The target has this sequence: MSNWVSAHEELYNGVFNMVYQSPLKAKVNSVEDGVKKELVTPYIVIGETNVTESVTSTSMREDIAVQMHVYADSKPECRELMKWLKFYTRVKIPMEHYEVEKIRLSNEQMMTDIDQYTAHGVLRLVYTVRHHVLYRNEN

We start from this 65-residue minibinder: MSVEEMREKLREAEENGESLFEVGAQTFAELIPMLKKDPDDEEVMEALKILGAILDELYKEAMAQ

Predicted starting complex, target first:
């Protein structure tokens, strides 16, 4: 039997838009969906999702990890931007066909990038998402 | 959602002892898809702008310890 459509795209888009539409956007030079050439610090990258499915006979749940990155000119700047990023993404992202049930901070760390001058923060949140059975049943 | 409806949600949260931080961030998240569905909705755009400023101030107050 074919599986249900994963929530990963709706969740990714929701997280990206939450950051892009928030006041955090005004504190960085860009918010990107991937690392690109000639990006100017500070900037944020909302990385791809990693999905782990949990399927029962009566429900479909997924754990979707979203890894996000902050690149900044100093560690204090990076820490500040990381706090903002966590603040705006640790919410139950509204989705049309899915519901966020739980959010877990999986990893948060900061390092100096390979160039030894760029501060690099990594935030990994795991969203537990349930597929809308009520949406289908309401037809 | 209008600015007034957004402000009422925050007022109710404060009266009920709920976190303005959490309720505000959740409300902000709920407004975004409304704007995506109707990009010309000036009420939602204004609500997002005002709520964003409120959240920015709440954050700054929390960090000013």
């Amino acid at each position: 039997m074919s599986n249900w459509v994963s929530a990963h795209e709706e969740l990714y888009n929701g997280v990206f838009n939450m950051v892009y539409q928030s006041p955090l956007k005004a504190k960085v030079n860009s918010v990107e969906d991937g690392v690109k050439k000639e990006l100017v610090t500070p900037y944020i990258v909302i990385g791809e999702t990693n999905v782990t499915e949990s399927v029962t006979s009566t429900s479909m749940r997924e754990d979707i990890a979203v890894q996000m990155h902050v690149y900044a000119d100093s560690k204090p700047e990076c820490r500040e931007l990381m706090k903002w990023l966590k603040f705006y993404t640790r919410v139950k992202i509204p989705m049309e066909h899915y519901e966020v049930e739980k959010i877990r901070l999986s990893n948060e760390q900061m390092m100096t990038d390979i160039d030894q001058y760029t501060a690099h923060g990594v935030l990994r949140l795991v969203y537990t998402v349930r597929h809308h059975v009520l949406y289908r049943n309401e037809n | 959602m209008s600015v007034e409806e957004m402000r009422e949600k925050l007022r109710e949260a404060e009266e009920n002892g709920e976190s303005l931080f959490e309720v505000g961030a959740q409300t902000f998240a709920e407004l975004i898809p409304m704007l995506k569905k109707d990009p010309d909705d000036e009420e939602v755009m204004e609500a997002l702008k005002i709520l964003g400023a409120i959240l920015d101030e709440l954050y700054k107050e929390a960090m000013a310890q």

The site is built around the target's helical residues Met18, Trp84, Phe87 and Tyr88, with a loop from Arg90 to Glu96 alongside. The binder's second helix lies against target Met18, Phe87 and the loop, while its third helix covers target Trp84 and reaches Lys27. Every structure and every effect on binding here comes from computation, with nothing measured at the bench. Each candidate is made from, and compared with, the best design so far, which we call the working design.

We begin with I32V and G52I together, and the candidate ranks worse. Binder Ile32 originally rests against target Asn17, Met18 and Gln21, while binder Gly52 only grazes target Pro23 and Tyr88. The mutant cannot be placed reliably, and we cannot divide the blame between its mutations.

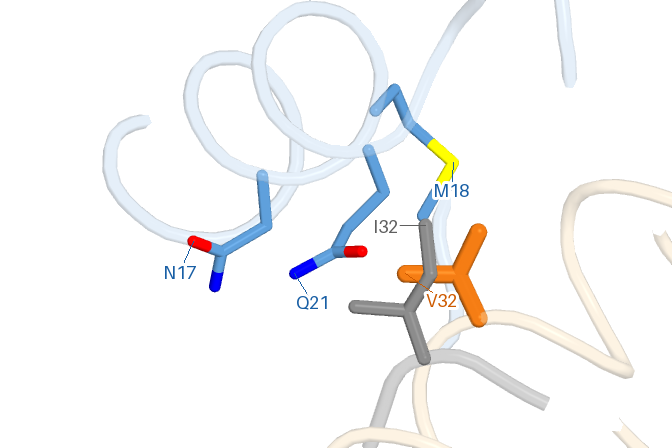
I32V beside target Asn17, Met18 and Gln21, with the old side chain gray, the new one orange and target residues blue. Here and below, any dashes link polar atoms that lie close in one sampled model; some don't hold up in repeat predictions, and the text doesn't count them.

Next is F28L, which ranks about the same. The binder's phenylalanine touches target Met18, Gln21 and Ser22, and leucine keeps Met18 and Ser22. A smaller hydrophobic side chain seems adequate, but with no gain, the binder keeps Phe28.

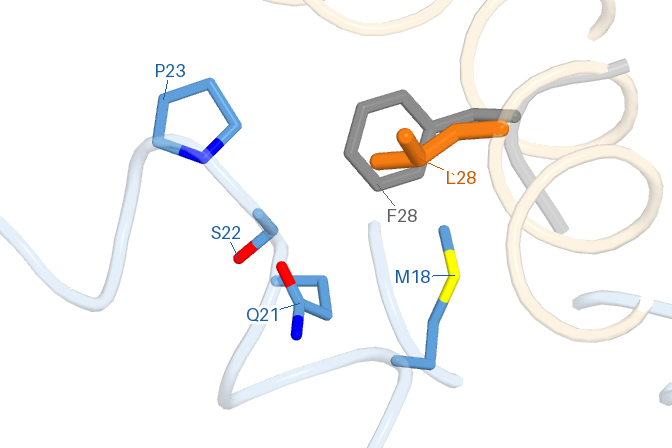
F28L with target Met18, Gln21, Ser22 and Pro23.

Pairing F21Y with P33L leaves predicted binding essentially unchanged. Tyrosine meets target Phe87 as phenylalanine does, and leucine extends the proline's contact with target Pro94 to Met95. Meanwhile, binder Ala25 loses target Phe87. Gains and losses may cancel, and neither mutation is kept.

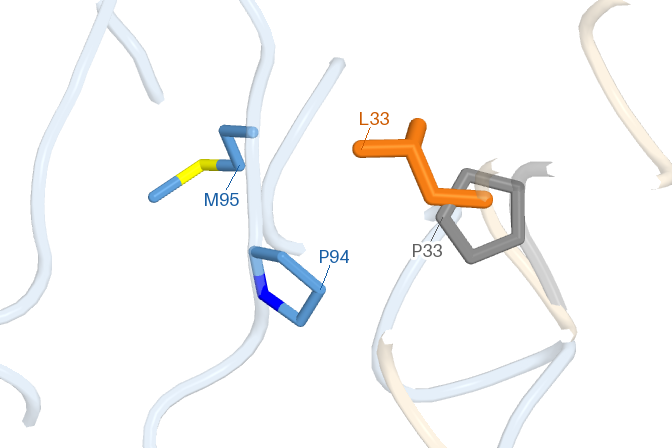
P33L beside target Pro94 and Met95.

With F21V, the ranking again holds about level. Valine still reaches target Phe87, suggesting that this contact needs no aromatic ring. On the binder's third helix, Tyr59 and Lys60 gain contacts while Leu55 loses target Tyr88. We stay with the starting sequence.

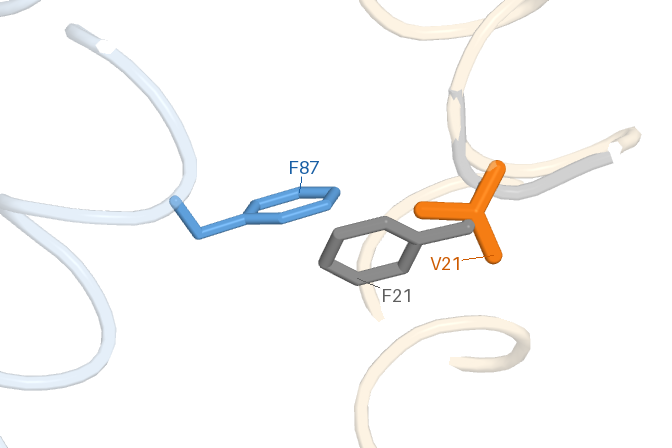
F21V against target Phe87.

I32F is predicted to weaken binding. Isoleucine fits against target Asn17, Met18 and Gln21, and a rigid ring may be too bulky there. That remains an inference, because the mutant gives no trustworthy model of the complex.

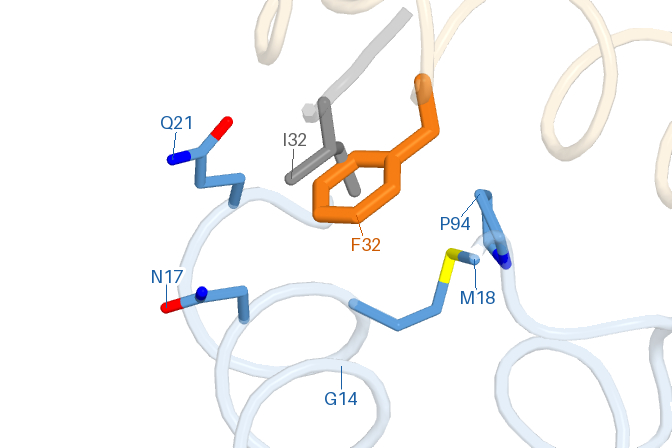
I32F among target Gly14, Asn17, Met18, Gln21 and Pro94.

The combination of E30L and I32V is computed to be unfavorable. Binder Glu30 only brushes target Pro94, and the mutant's placement is uncertain. Both candidates carrying Val32 in the binder rank worse, which hints that shortening the isoleucine costs useful packing, although neither tests that mutation alone.

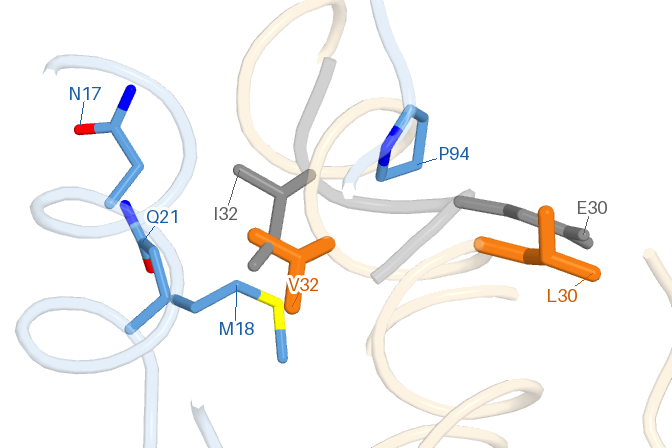
I32V and E30L with target Asn17, Met18, Gln21 and Pro94.

Now take Y59F, which is predicted to strengthen binding. Removing the hydroxyl gives up the hydrogen bond and packing with target Glu80, while the ring stays against target Lys83 and Trp84. Binder Met63 also picks up target Lys83. Perhaps that hydrogen bond does not repay the cost of taking polar groups out of water. Y59F enters the working design.

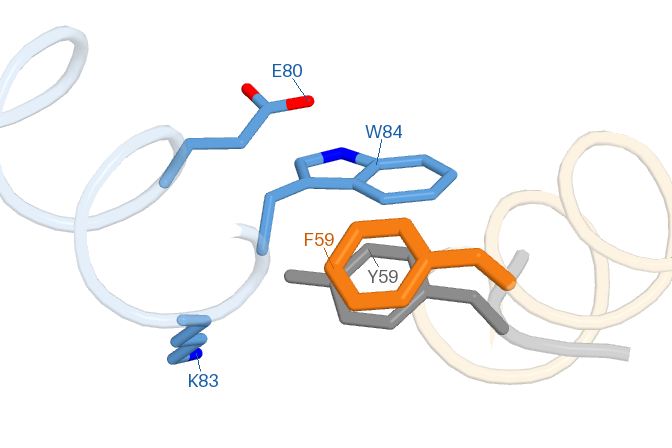
Y59F beside target Glu80, Lys83 and Trp84.

One helical turn away, D56Y is expected to hurt badly. The binder's aspartate lies against target Pro23 and Trp84 and forms a salt bridge with Lys27. We have no dependable structure for the mutant, but tyrosine removes the charge and adds bulk, and either could explain the loss.

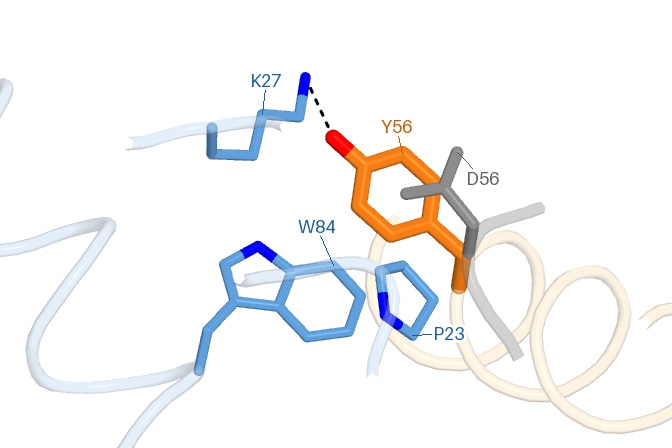
D56Y with target Pro23, Lys27 and Trp84.

The A29S candidate is predicted to bind far more weakly. In the working design, the alanine's methyl group sits against target Met18 and Val91. Serine plausibly brings a hydroxyl into this greasy spot without a good partner, though its position cannot be modelled with confidence.

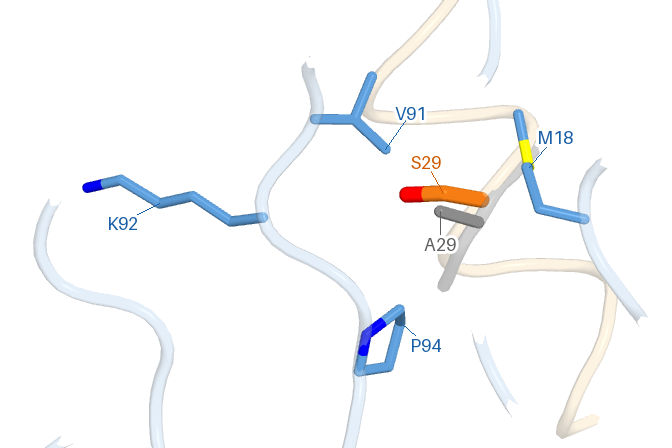
A29S among target Met18, Val91, Lys92 and Pro94.

F28Y ranks worse. The ring keeps target Met18, Gln21 and Ser22, and the tyrosine adds Pro23 and a hydrogen bond to the Gln21 backbone. Binder Asp56, however, loses its own contact with target Pro23. Burying the hydroxyl may cost more than the new bond returns.

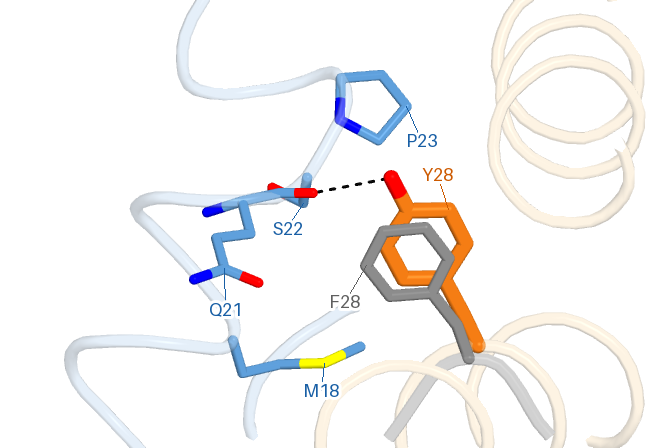
F28Y beside target Met18, Gln21, Ser22 and Pro23.

P33F is computed to be favorable. Where proline reaches only target Pro94, phenylalanine extends along Pro94, Met95 and Glu96, although binder Ile32 loses target Gln21. Broader coverage of the loop is a likely reason, since the earlier leucine, in a pair that made no difference, stops at target Met95. We carry P33F forward.

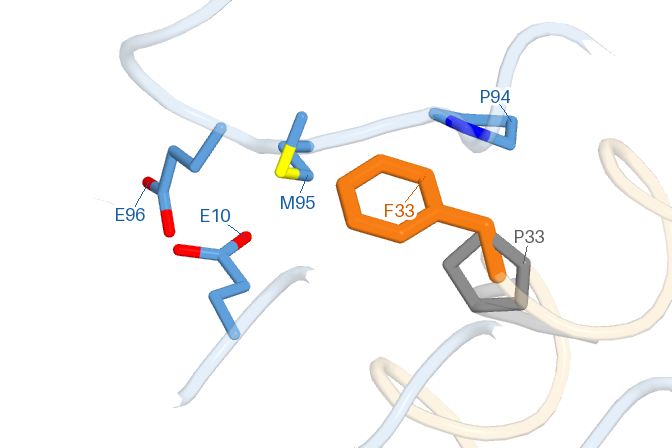
P33F with target Glu10, Pro94, Met95 and Glu96.

F59I makes little difference to predicted binding. The binder's phenylalanine now touches target Lys83, Trp84 and Phe87, and isoleucine trades Lys83 for Tyr88. Binder Lys60 and Met63 both gain target Trp84. Either nonpolar shape appears to serve, and the working design retains Phe59.

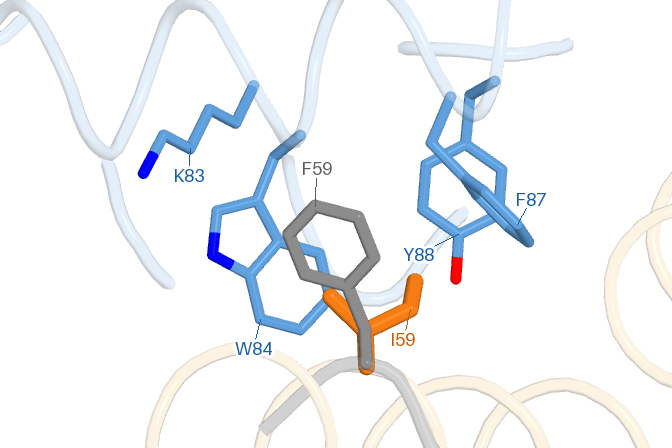
F59I among target Lys83, Trp84, Phe87 and Tyr88.

L55H is expected to hurt. Histidine preserves the leucine's contact with target Phe87 and adds packing and a hydrogen bond with Tyr88, but neighboring contacts shift, and binder Asp56 loses target Trp84. This aromatic patch probably prefers a nonpolar partner, and leucine stays.

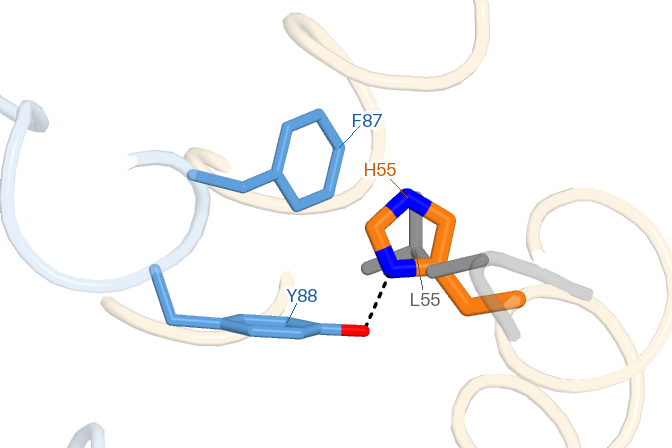
L55H against target Phe87 and Tyr88.

A candidate with A25L and L48H is predicted to bind more tightly. At binder position 25, alanine meets only target Phe87, whereas leucine spans Phe87, Tyr88 and Val91. At position 48, leucine hardly reaches target Gln21, whereas histidine rests against it and hydrogen bonds to its backbone. Nearby, binder Ala29 and Ile32 regain target Val91 and Gln21 respectively, while binder Phe28 loses target Met18. Fuller hydrophobic packing, the new bond or both could be responsible, and the mutations go forward together.

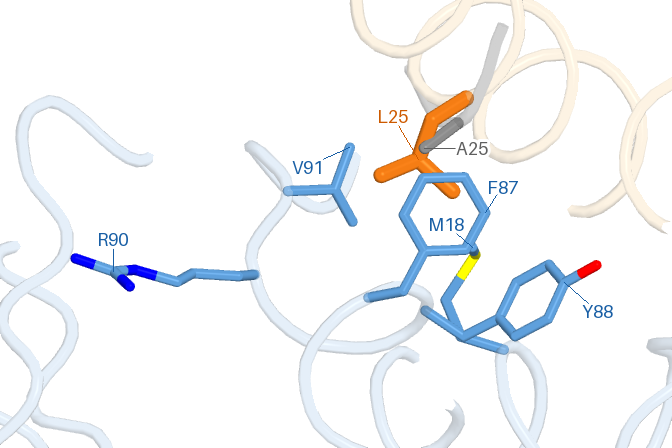
A25L among target Met18, Phe87, Tyr88, Arg90 and Val91.

F28W ranks far worse. The binder's phenylalanine at this stage touches target Ser22 and Tyr88, and tryptophan adds Met18 and Gln21. But binder Leu25 loses target Phe87, binder Ile32 loses target Asn17, and the hydrogen bond from binder His48 moves from the backbone of target Gln21 to its side chain. The larger ring seems to win its contacts by displacing its neighbors.

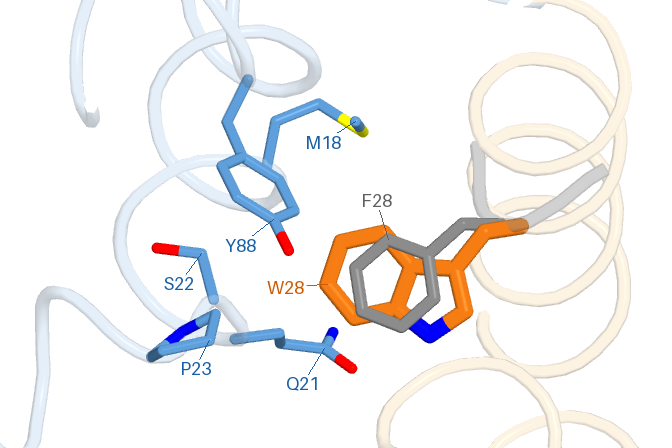
F28W with target Met18, Gln21, Ser22, Pro23 and Tyr88.

F21L is expected to help, and it joins the working design. Leucine touches target Phe87 just as phenylalanine does, and binder Met63 loses target Glu80, so the contacts do not explain the gain. Leucine might fit better beside the binder's new Leu25, which is absent from the candidates with tyrosine or valine here.

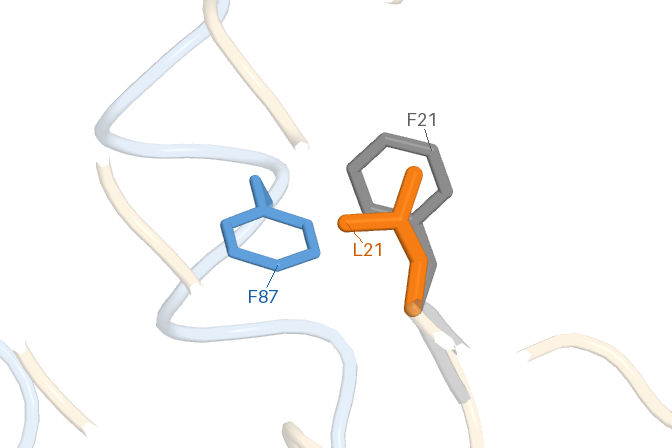
F21L against target Phe87.

With F33Y, predicted binding stays about where it is. Tyrosine keeps target Pro94 and Met95, and replaces the packing against Glu96 with hydrogen bonds to its backbone and side chain. Those bonds may merely substitute for bonds to water, and the binder keeps Phe33.

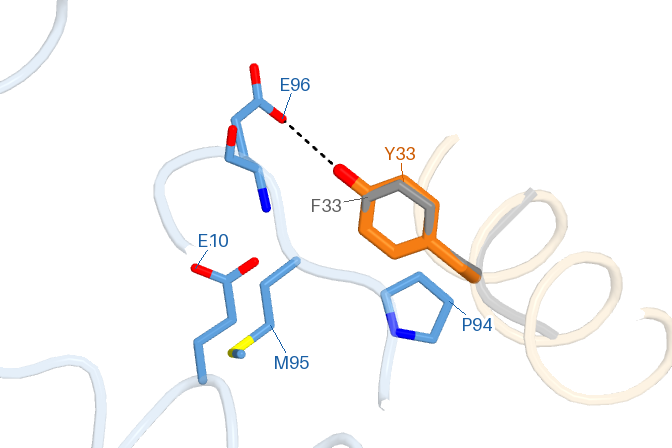
F33Y beside target Glu10, Pro94, Met95 and Glu96.

G52I on its own is computed to be strongly unfavorable. Glycine scarcely meets target Pro23 and Tyr88, while isoleucine presses against Pro23. Along the same helix, binder Leu55 loses target Phe87, binder Asp56 loses its salt bridge to target Lys27, and binder Met63 loses target Trp84. The added side chain appears to wedge the helix away from the target.

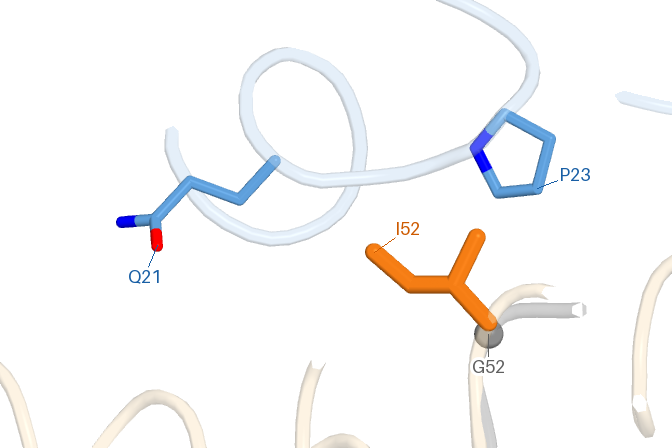
G52I with target Gln21 and Pro23.

The best design overall carries F21L, A25L, P33F, L48H and Y59F. It ranks far better than the start, and its interface is predicted with confidence.

Here is its sequence: MSVEEMREKLREAEENGESLLEVGLQTFAELIFMLKKDPDDEEVMEAHKILGAILDELFKEAMAQ

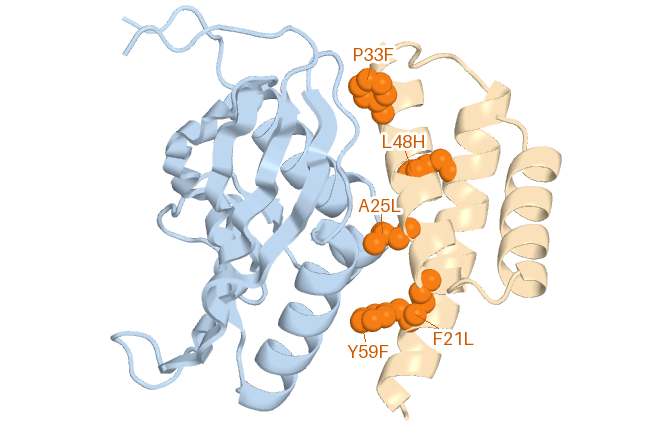
The final complex, with the target pale blue, the binder pale orange and side chains that differ from the start as orange spheres.

So what does this target want from a binder? On the binder's second helix, the predictions favor leucines at 21 and 25 against target Phe87, with the latter also reaching Tyr88 and Val91. They favor a small, nonpolar alanine at 29 and isoleucine at 32 over target Met18, phenylalanine or leucine at 28, and an aromatic ring at 33 along the target's Pro94 loop. Binder Gln26 hydrogen bonds to the backbone of target Lys92, though no candidate tests it.

On the third helix, the predictions favor glycine at 52, leucine at 55, aspartate at 56 facing target Lys27, and a nonpolar side chain at 59 on target Trp84. Histidine at 48, beside target Gln21, has support only in company with A25L. The models argue against extra bulk at binder positions 28, 32 and 52, against trading the charge at 56 for a ring, and against polar groups at 28, 29, 55 and 59, even where they offer a hydrogen bond.